User: The target is thioredoxin-like protein CXXS1 from Magnoliopsida.

Target sequence: MARVVKIDSAESWNFYVSQAKNQNCPIVAHFTALWCIPSVFMNSFFEELAFNYKDALFLIVDVDEVKEVASQLEVKAMPTFLFLKDGNAMDKLVGANPDEIKKRVDGFVQSSRVVHIA

Starting nanobody, numbered sequentially along the chain: QVQLVESGGGLVQAGGSLRLSCTASGRTISTYDMAWFRQAPGKERDRVSAILSRYGRTWYHDSVKGRFTISRDNAKNTVYLQMNSLKPEDTAVYYCAAQQDRYYSSRDDKIYWGQGTQVTVSS

Predicted starting complex, target first:
């Protein structure tokens, strides 16, 4: 079962961002490319993060398959990780550093944990 | 500047094993991220496995996980792909790739490619 969603279109990106916003769910998005060997490694690491941080939505975007999204968000280097809450990009991390990525994900998810209390 | 030569391909029956080698020259590969890709007839080149220089991590495509093992011998400037339990679906030209280990990459960063070695798995 995949815990990471691969984005295949701008429409799909908009759908998941909107759904996460409606559910008050933070998003971590990994921008990757086939010409970037380190980002190949990050896919596996990203899946591990998704298993460990189940209260966030993890998205993967191949910048050559979905050029509009990468362009609109000014993602030019790989890998890039975007941290979104309520449809807004809250943080951006460039580079294949697992320790820094994990630290940022943990901090982002913890700070985004709205206790879902009616 | 980095030249890569693959070897070890061939014809093997389903269930068999092969070990591919990728020997580098021009530069030592100890600071390079190394990967294997494959291209089956009529398909685009796809990722098989990678071994990263900086973090010591390996990656495997789901279709080969548990069957293939990537490894590196820096003293021989060589990367290996041990392929076990081969299936006809594994038939492809296998390419070795190398990229200088960097904090991040842009489209302009160079990937060095080998010429490929044919693997054919008969049923």

Expert: All structures and binding outcomes here come from a prediction model rather than from experiments.

User: With the starting nanobody as the reference, what does Y104G in CDR3 do?

Expert: Predicted binding is essentially unchanged, so the reference stays. Glycine gives up the tyrosine's packing on target A77 and V94, and the pose shifts. Binder Q99 and Y103 each lose a backbone hydrogen bond, while binder R47 gains one to target L34, perhaps partly compensating.

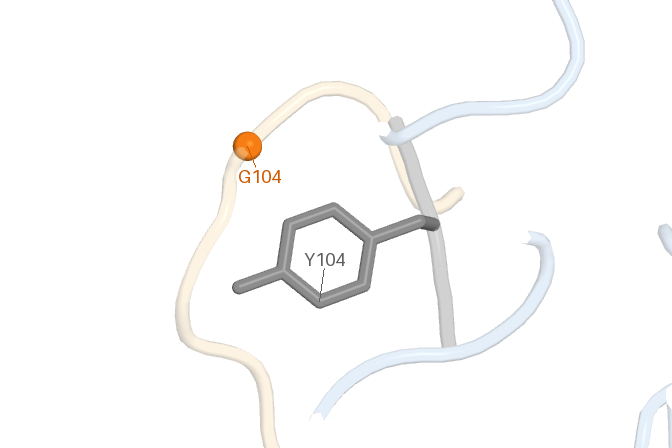
Y104G, with the old binder on the new pose and no target residue within drawing range; close-ups show old side chains gray, new ones orange and target residues blue. Here and below, any dashes link polar atoms that lie close in one sampled model; the text follows the consensus of the predictions, so the two can differ.

User: What about A98F, also in CDR3?

Expert: This mutant is predicted to bind worse. The alanine only grazes target I37, and with phenylalanine the model finds no reliable pose. There may be no room for a ring here.

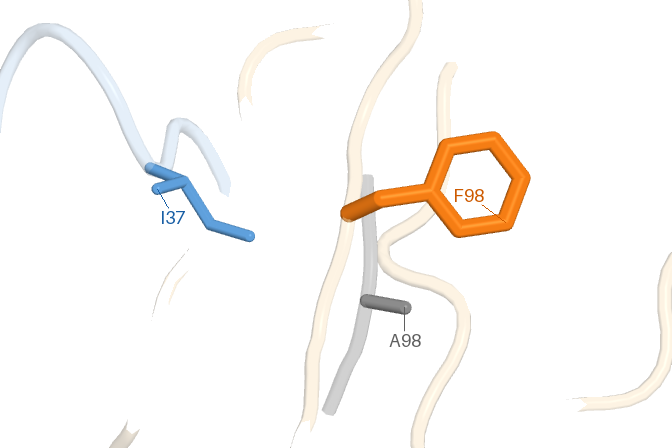
A98F beside target I37.

User: And W59G in CDR2 with I111V in CDR3?

Expert: The modelled interface deteriorates, and the pose becomes uncertain. In the reference, binder W59 covers target V40, F41 and S44 and hydrogen-bonds to S44, while binder I111 rests on target W35. Both replacements remove hydrophobic surface, so either could be responsible.

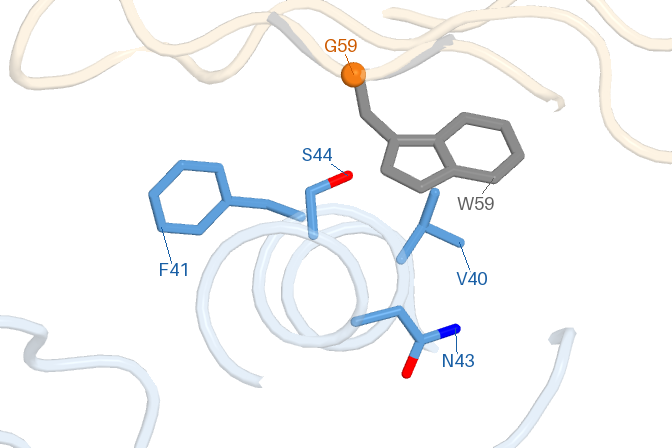
W59G, laid onto the reference pose, with target V40, F41, N43 and S44.

User: What does W59T do alone?

Expert: Predicted binding is reduced, again without a dependable pose. Threonine can hydrogen-bond, but is probably too short to replace the tryptophan's broad face against the target helix carrying V40, F41 and S44.

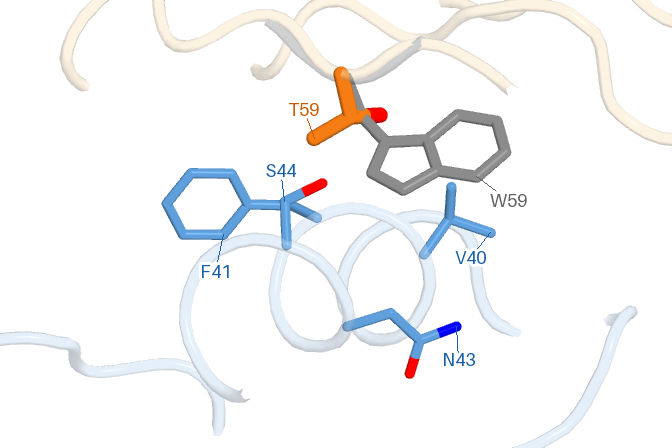
W59T, laid onto the reference pose, with target V40, F41, N43 and S44.

User: How does Y103M in CDR3 fare?

Expert: It is predicted to bind about as well as the reference, which stays. The tyrosine lies against target G95 and N97 and makes a backbone hydrogen bond with A96, whereas methionine just brushes G95. The ring appears dispensable.

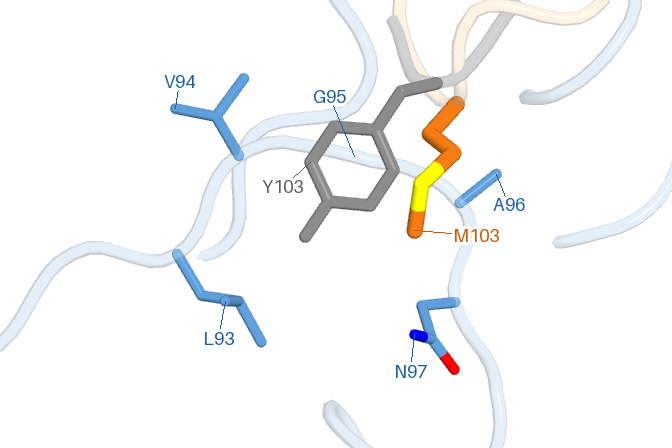
Y103M with target L93, V94, G95, A96 and N97.

User: What about R107Y and I111M together in CDR3?

Expert: The predicted effect is negative, and no trustworthy pose emerges. Both original residues pack on target W35, and the arginine also forms a salt bridge with target D64. Neutral tyrosine cannot supply that charge, though the methionine may share the blame.

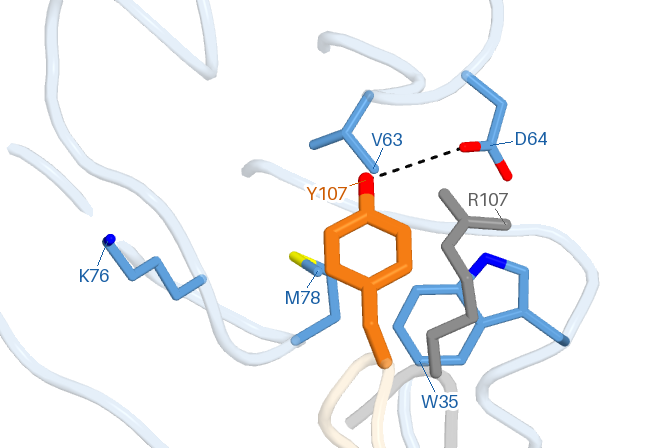
R107Y with target W35, V63, D64, K76 and M78.

User: And R57L in CDR2 combined with Y104G?

Expert: Predicted binding stays about level, so neither is kept. Leucine packs on target P98, whereas the arginine contacts F41, and the glycine only skims target M78, V94 and G95. Binder Y55 gains target N97, while binder Y103 loses G95 and its bond to A96. These changes may roughly cancel.

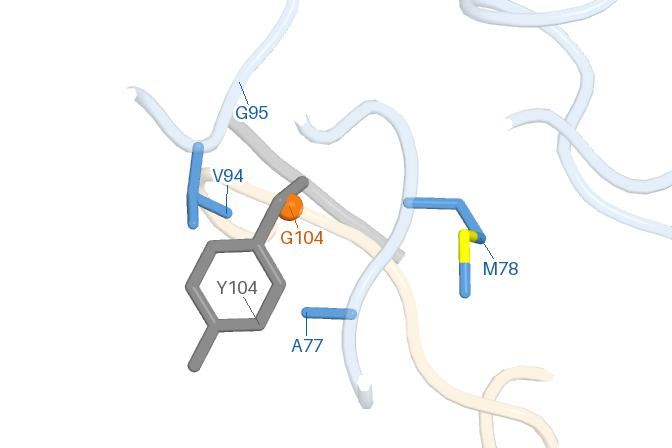
Y104G with target A77, M78, V94 and G95.

User: What happens with A35L in CDR1?

Expert: The mutant is predicted to bind more weakly. The alanine sits against target I37, and with leucine the model cannot place the binder confidently. Extra bulk may crowd an already close fit.

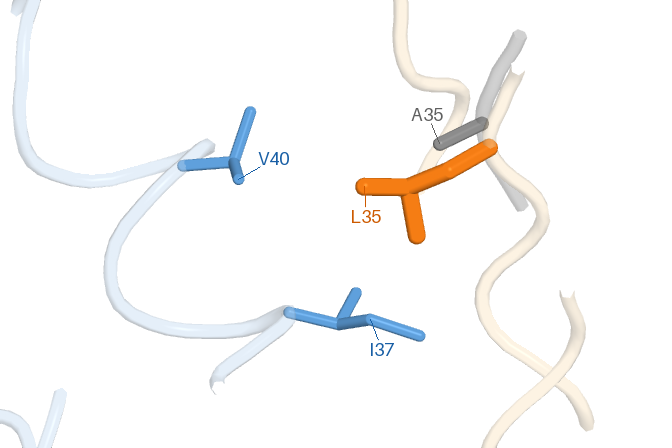
A35L with target I37 and V40.

User: And Q99K in CDR3?

Expert: Predicted binding is reduced, with no convincing pose. The glutamine packs on target I37 and hydrogen-bonds to the backbone of target W35 and I37. Its amide can both donate and accept hydrogen bonds. Lysine only donates and brings a charge, which probably suits this spot poorly.

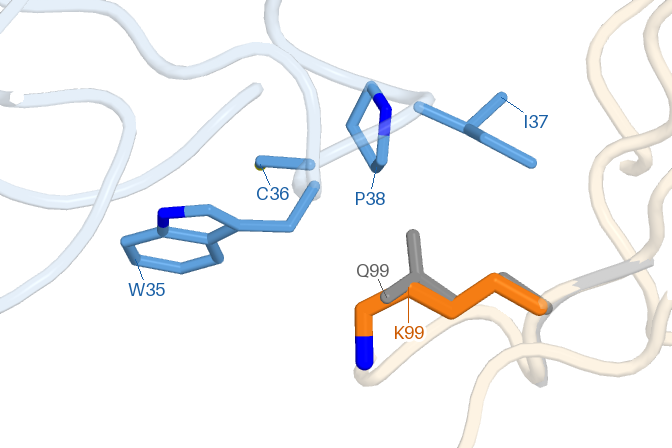
Q99K, laid onto the reference pose, with target W35, C36, I37 and P38.

User: What does S53T in CDR2 do?

Expert: The modelled interface improves, and this mutant becomes the reference. Neither serine nor threonine holds a steady target contact, so the effect looks indirect. Target F41 trades binder L52 and R57 for binder A35, F37 and R47, and binder D33 leaves target I37. The added methyl may adjust CDR2 so that F41 settles against the framework.

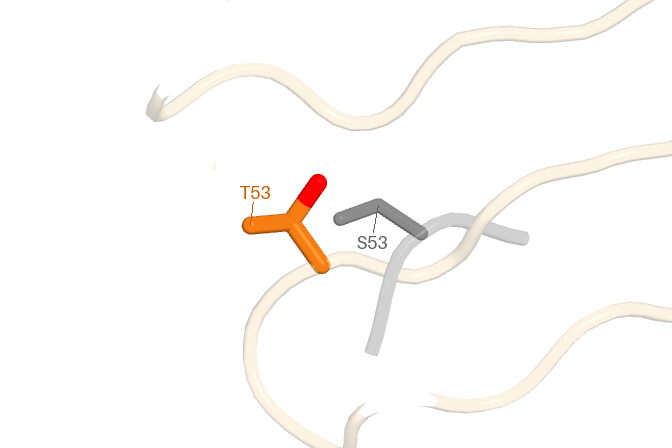
S53T, with no target residue near enough to draw.

User: On that reference, what about S105N and I111L in CDR3?

Expert: Predicted binding hardly changes, and neither is carried forward. The serine packs on target C36 and shares a backbone hydrogen bond with M78, while asparagine contacts K76 instead. Leucine preserves the isoleucine's packing on target W35 and I37. Binder Y104 moves from target A77 and V94 to W35, C36 and P38, apparently an even trade.

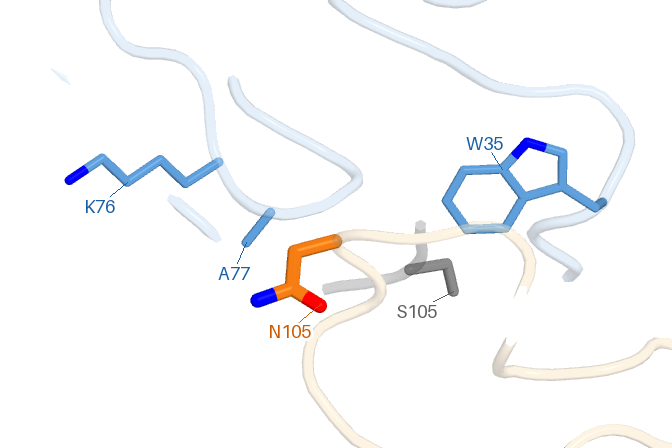
S105N, with the old binder on the new pose, near target W35, K76 and A77.

User: And R57K with I111F?

Expert: This pair is predicted to bind worse. In the current reference, the arginine packs on target P98 and forms a salt bridge with target D99. Lysine keeps the charge but holds neither contact. Phenylalanine still touches target W35 and I37. Binder D33 and S105 gain contacts, but binder W59 loses its packing on target S44. The lysine is a plausible cause, though it is not isolated.

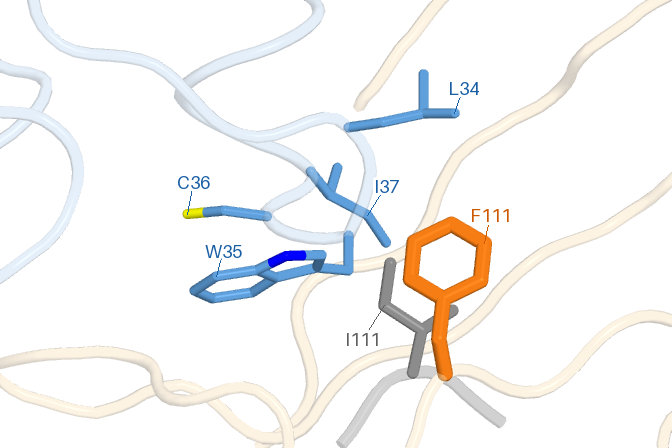
I111F with target L34, W35, C36 and I37.

User: What does R57D do by itself?

Expert: The predicted effect is negative, and the pose is unreliable. Aspartate is shorter and puts a negative charge where the arginine pairs with target D99, so repulsion is a reasonable inference.

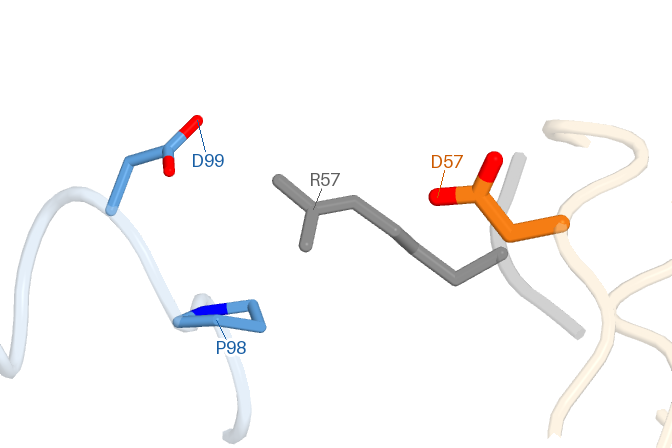
R57D, laid onto the reference pose, with target P98 and D99.

User: How about S105H?

Expert: It is predicted to bind much more tightly and becomes the reference, retaining S53T. Histidine keeps the serine's contact with target C36 and the backbone bond with M78, and adds packing on P38. Its flat ring probably fills space that serine leaves open. Binder W59 also gains target M42 and F45.

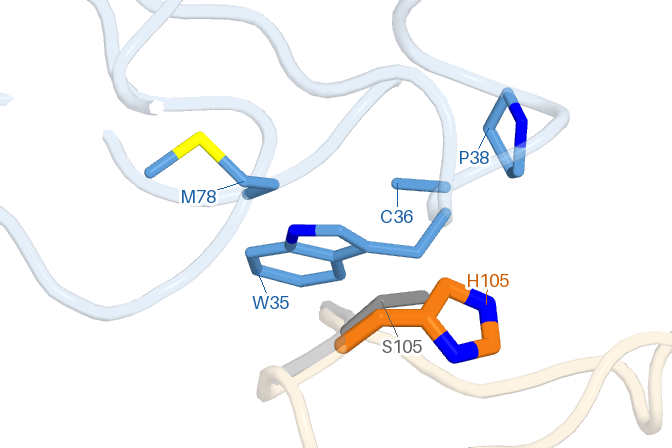
S105H with target W35, C36, P38 and M78.

User: What about Y55D in CDR2?

Expert: The modelled interface deteriorates. The tyrosine lies across target A96, N97 and P98, while aspartate makes no lasting contact. The pose shifts: binder A35 and F37 lose target F41, and binder R47 loses its bond to target V40. New contacts with target L34 and I37 apparently do not compensate.

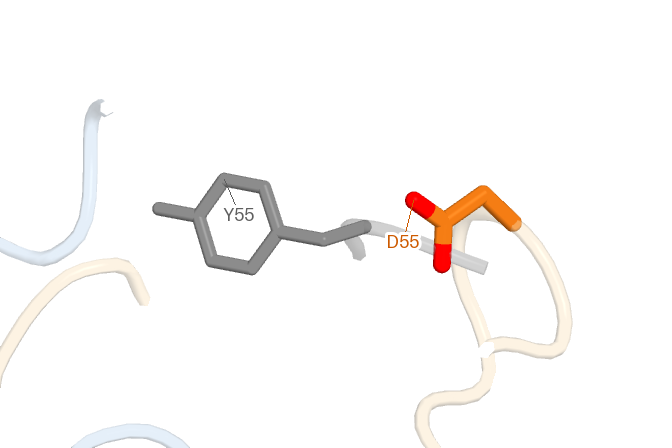
Y55D, with the old binder on the new pose and no target residue within drawing range.

User: And Y55N?

Expert: Predicted binding is reduced here too. Asparagine also loses the tyrosine's contacts. Binder Y103 gains a backbone bond with target A96, but binder R47 loses its bond to target V40 and binder W59 leaves target M42. Since a neutral replacement also does worse, the missing ring explains both results better than charge does.

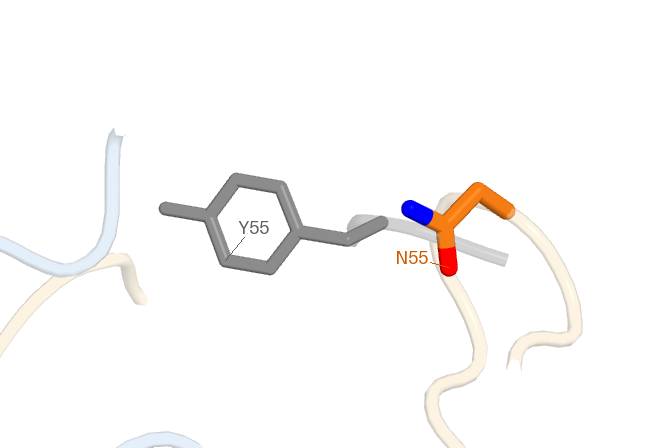
Y55N, with the old binder on the new pose and no target residue within drawing range.

User: What do A35I and I111V do together?

Expert: This mutant is predicted to bind far worse. Binder position 35 keeps target I37 but loses F41, and position 111 keeps target W35 but loses I37. The pose shifts, taking binder F37 and R47 off target F41 despite new contacts nearby. Crowding at position 35 would fit the A35L result, but the valine may contribute.

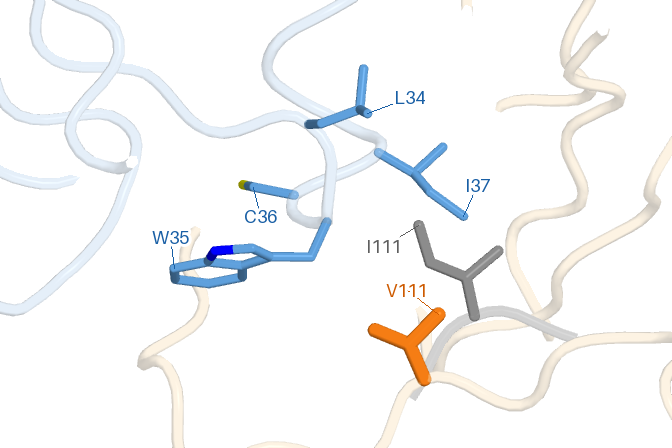
I111V with target L34, W35, C36 and I37.

User: And Y103E with S106T in CDR3?

Expert: Predicted binding is improved, and both join the reference. The tyrosine, by now packing on target V94 and hydrogen-bonding to its backbone, gives way to a glutamate with a backbone-to-backbone bond to A96. Threonine packs on target A77, whereas serine only grazes W35 and K76. The loop may sit more snugly, but neither replacement can be credited alone.

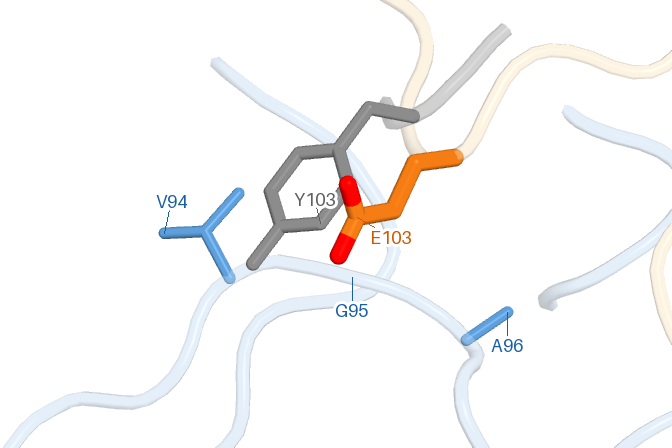
Y103E with target V94, G95 and A96.

User: Which design is best overall?

Expert: The one carrying S53T, Y103E, S105H and S106T. It is predicted to bind far better than the start, with a confidently modelled interface.

Its sequence is: QVQLVESGGGLVQAGGSLRLSCTASGRTISTYDMAWFRQAPGKERDRVSAILTRYGRTWYHDSVKGRFTISRDNAKNTVYLQMNSLKPEDTAVYYCAAQQDREYHTRDDKIYWGQGTQVTVSS

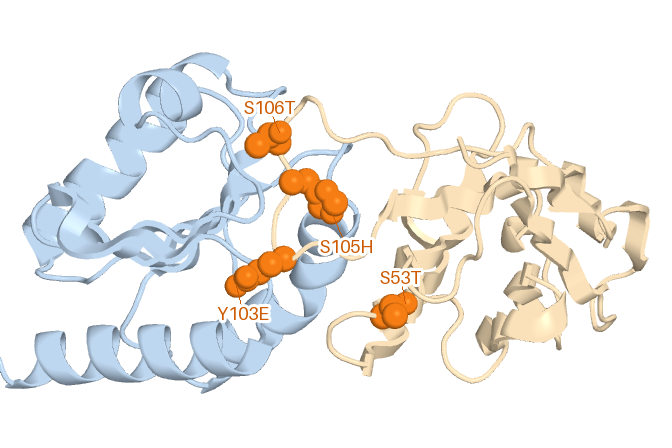
The final complex, target pale blue and binder pale orange, with side chains that differ from the start as orange spheres.

User: What does this target want from a binder?

Expert: The predictions favor close hydrophobic packing around target W35, I37 and F41, supported by backbone hydrogen bonds. Target F41 is enclosed by binder A35, F37, R47, A50 and W59, an arrangement that T53 seems to help indirectly. Target W35 lies against binder R107, which also pairs with target D64, and against the aliphatic binder I111.

On the binder, they favor tryptophan at 59 against the target helix, tyrosine at 55 over target P98 with arginine at 57 beside it, and glutamine at 99 for the backbone of target W35 and I37. Histidine at 105, against target C36 and P38, gives the largest predicted gain. Glutamate at 103 and threonine at 106 are favored as a pair, while the tyrosines at 103 and 104 appear replaceable.

They argue against bulk at binder 35 or 98, small side chains at 55 or 59, aspartate at 57 and lysine at 99.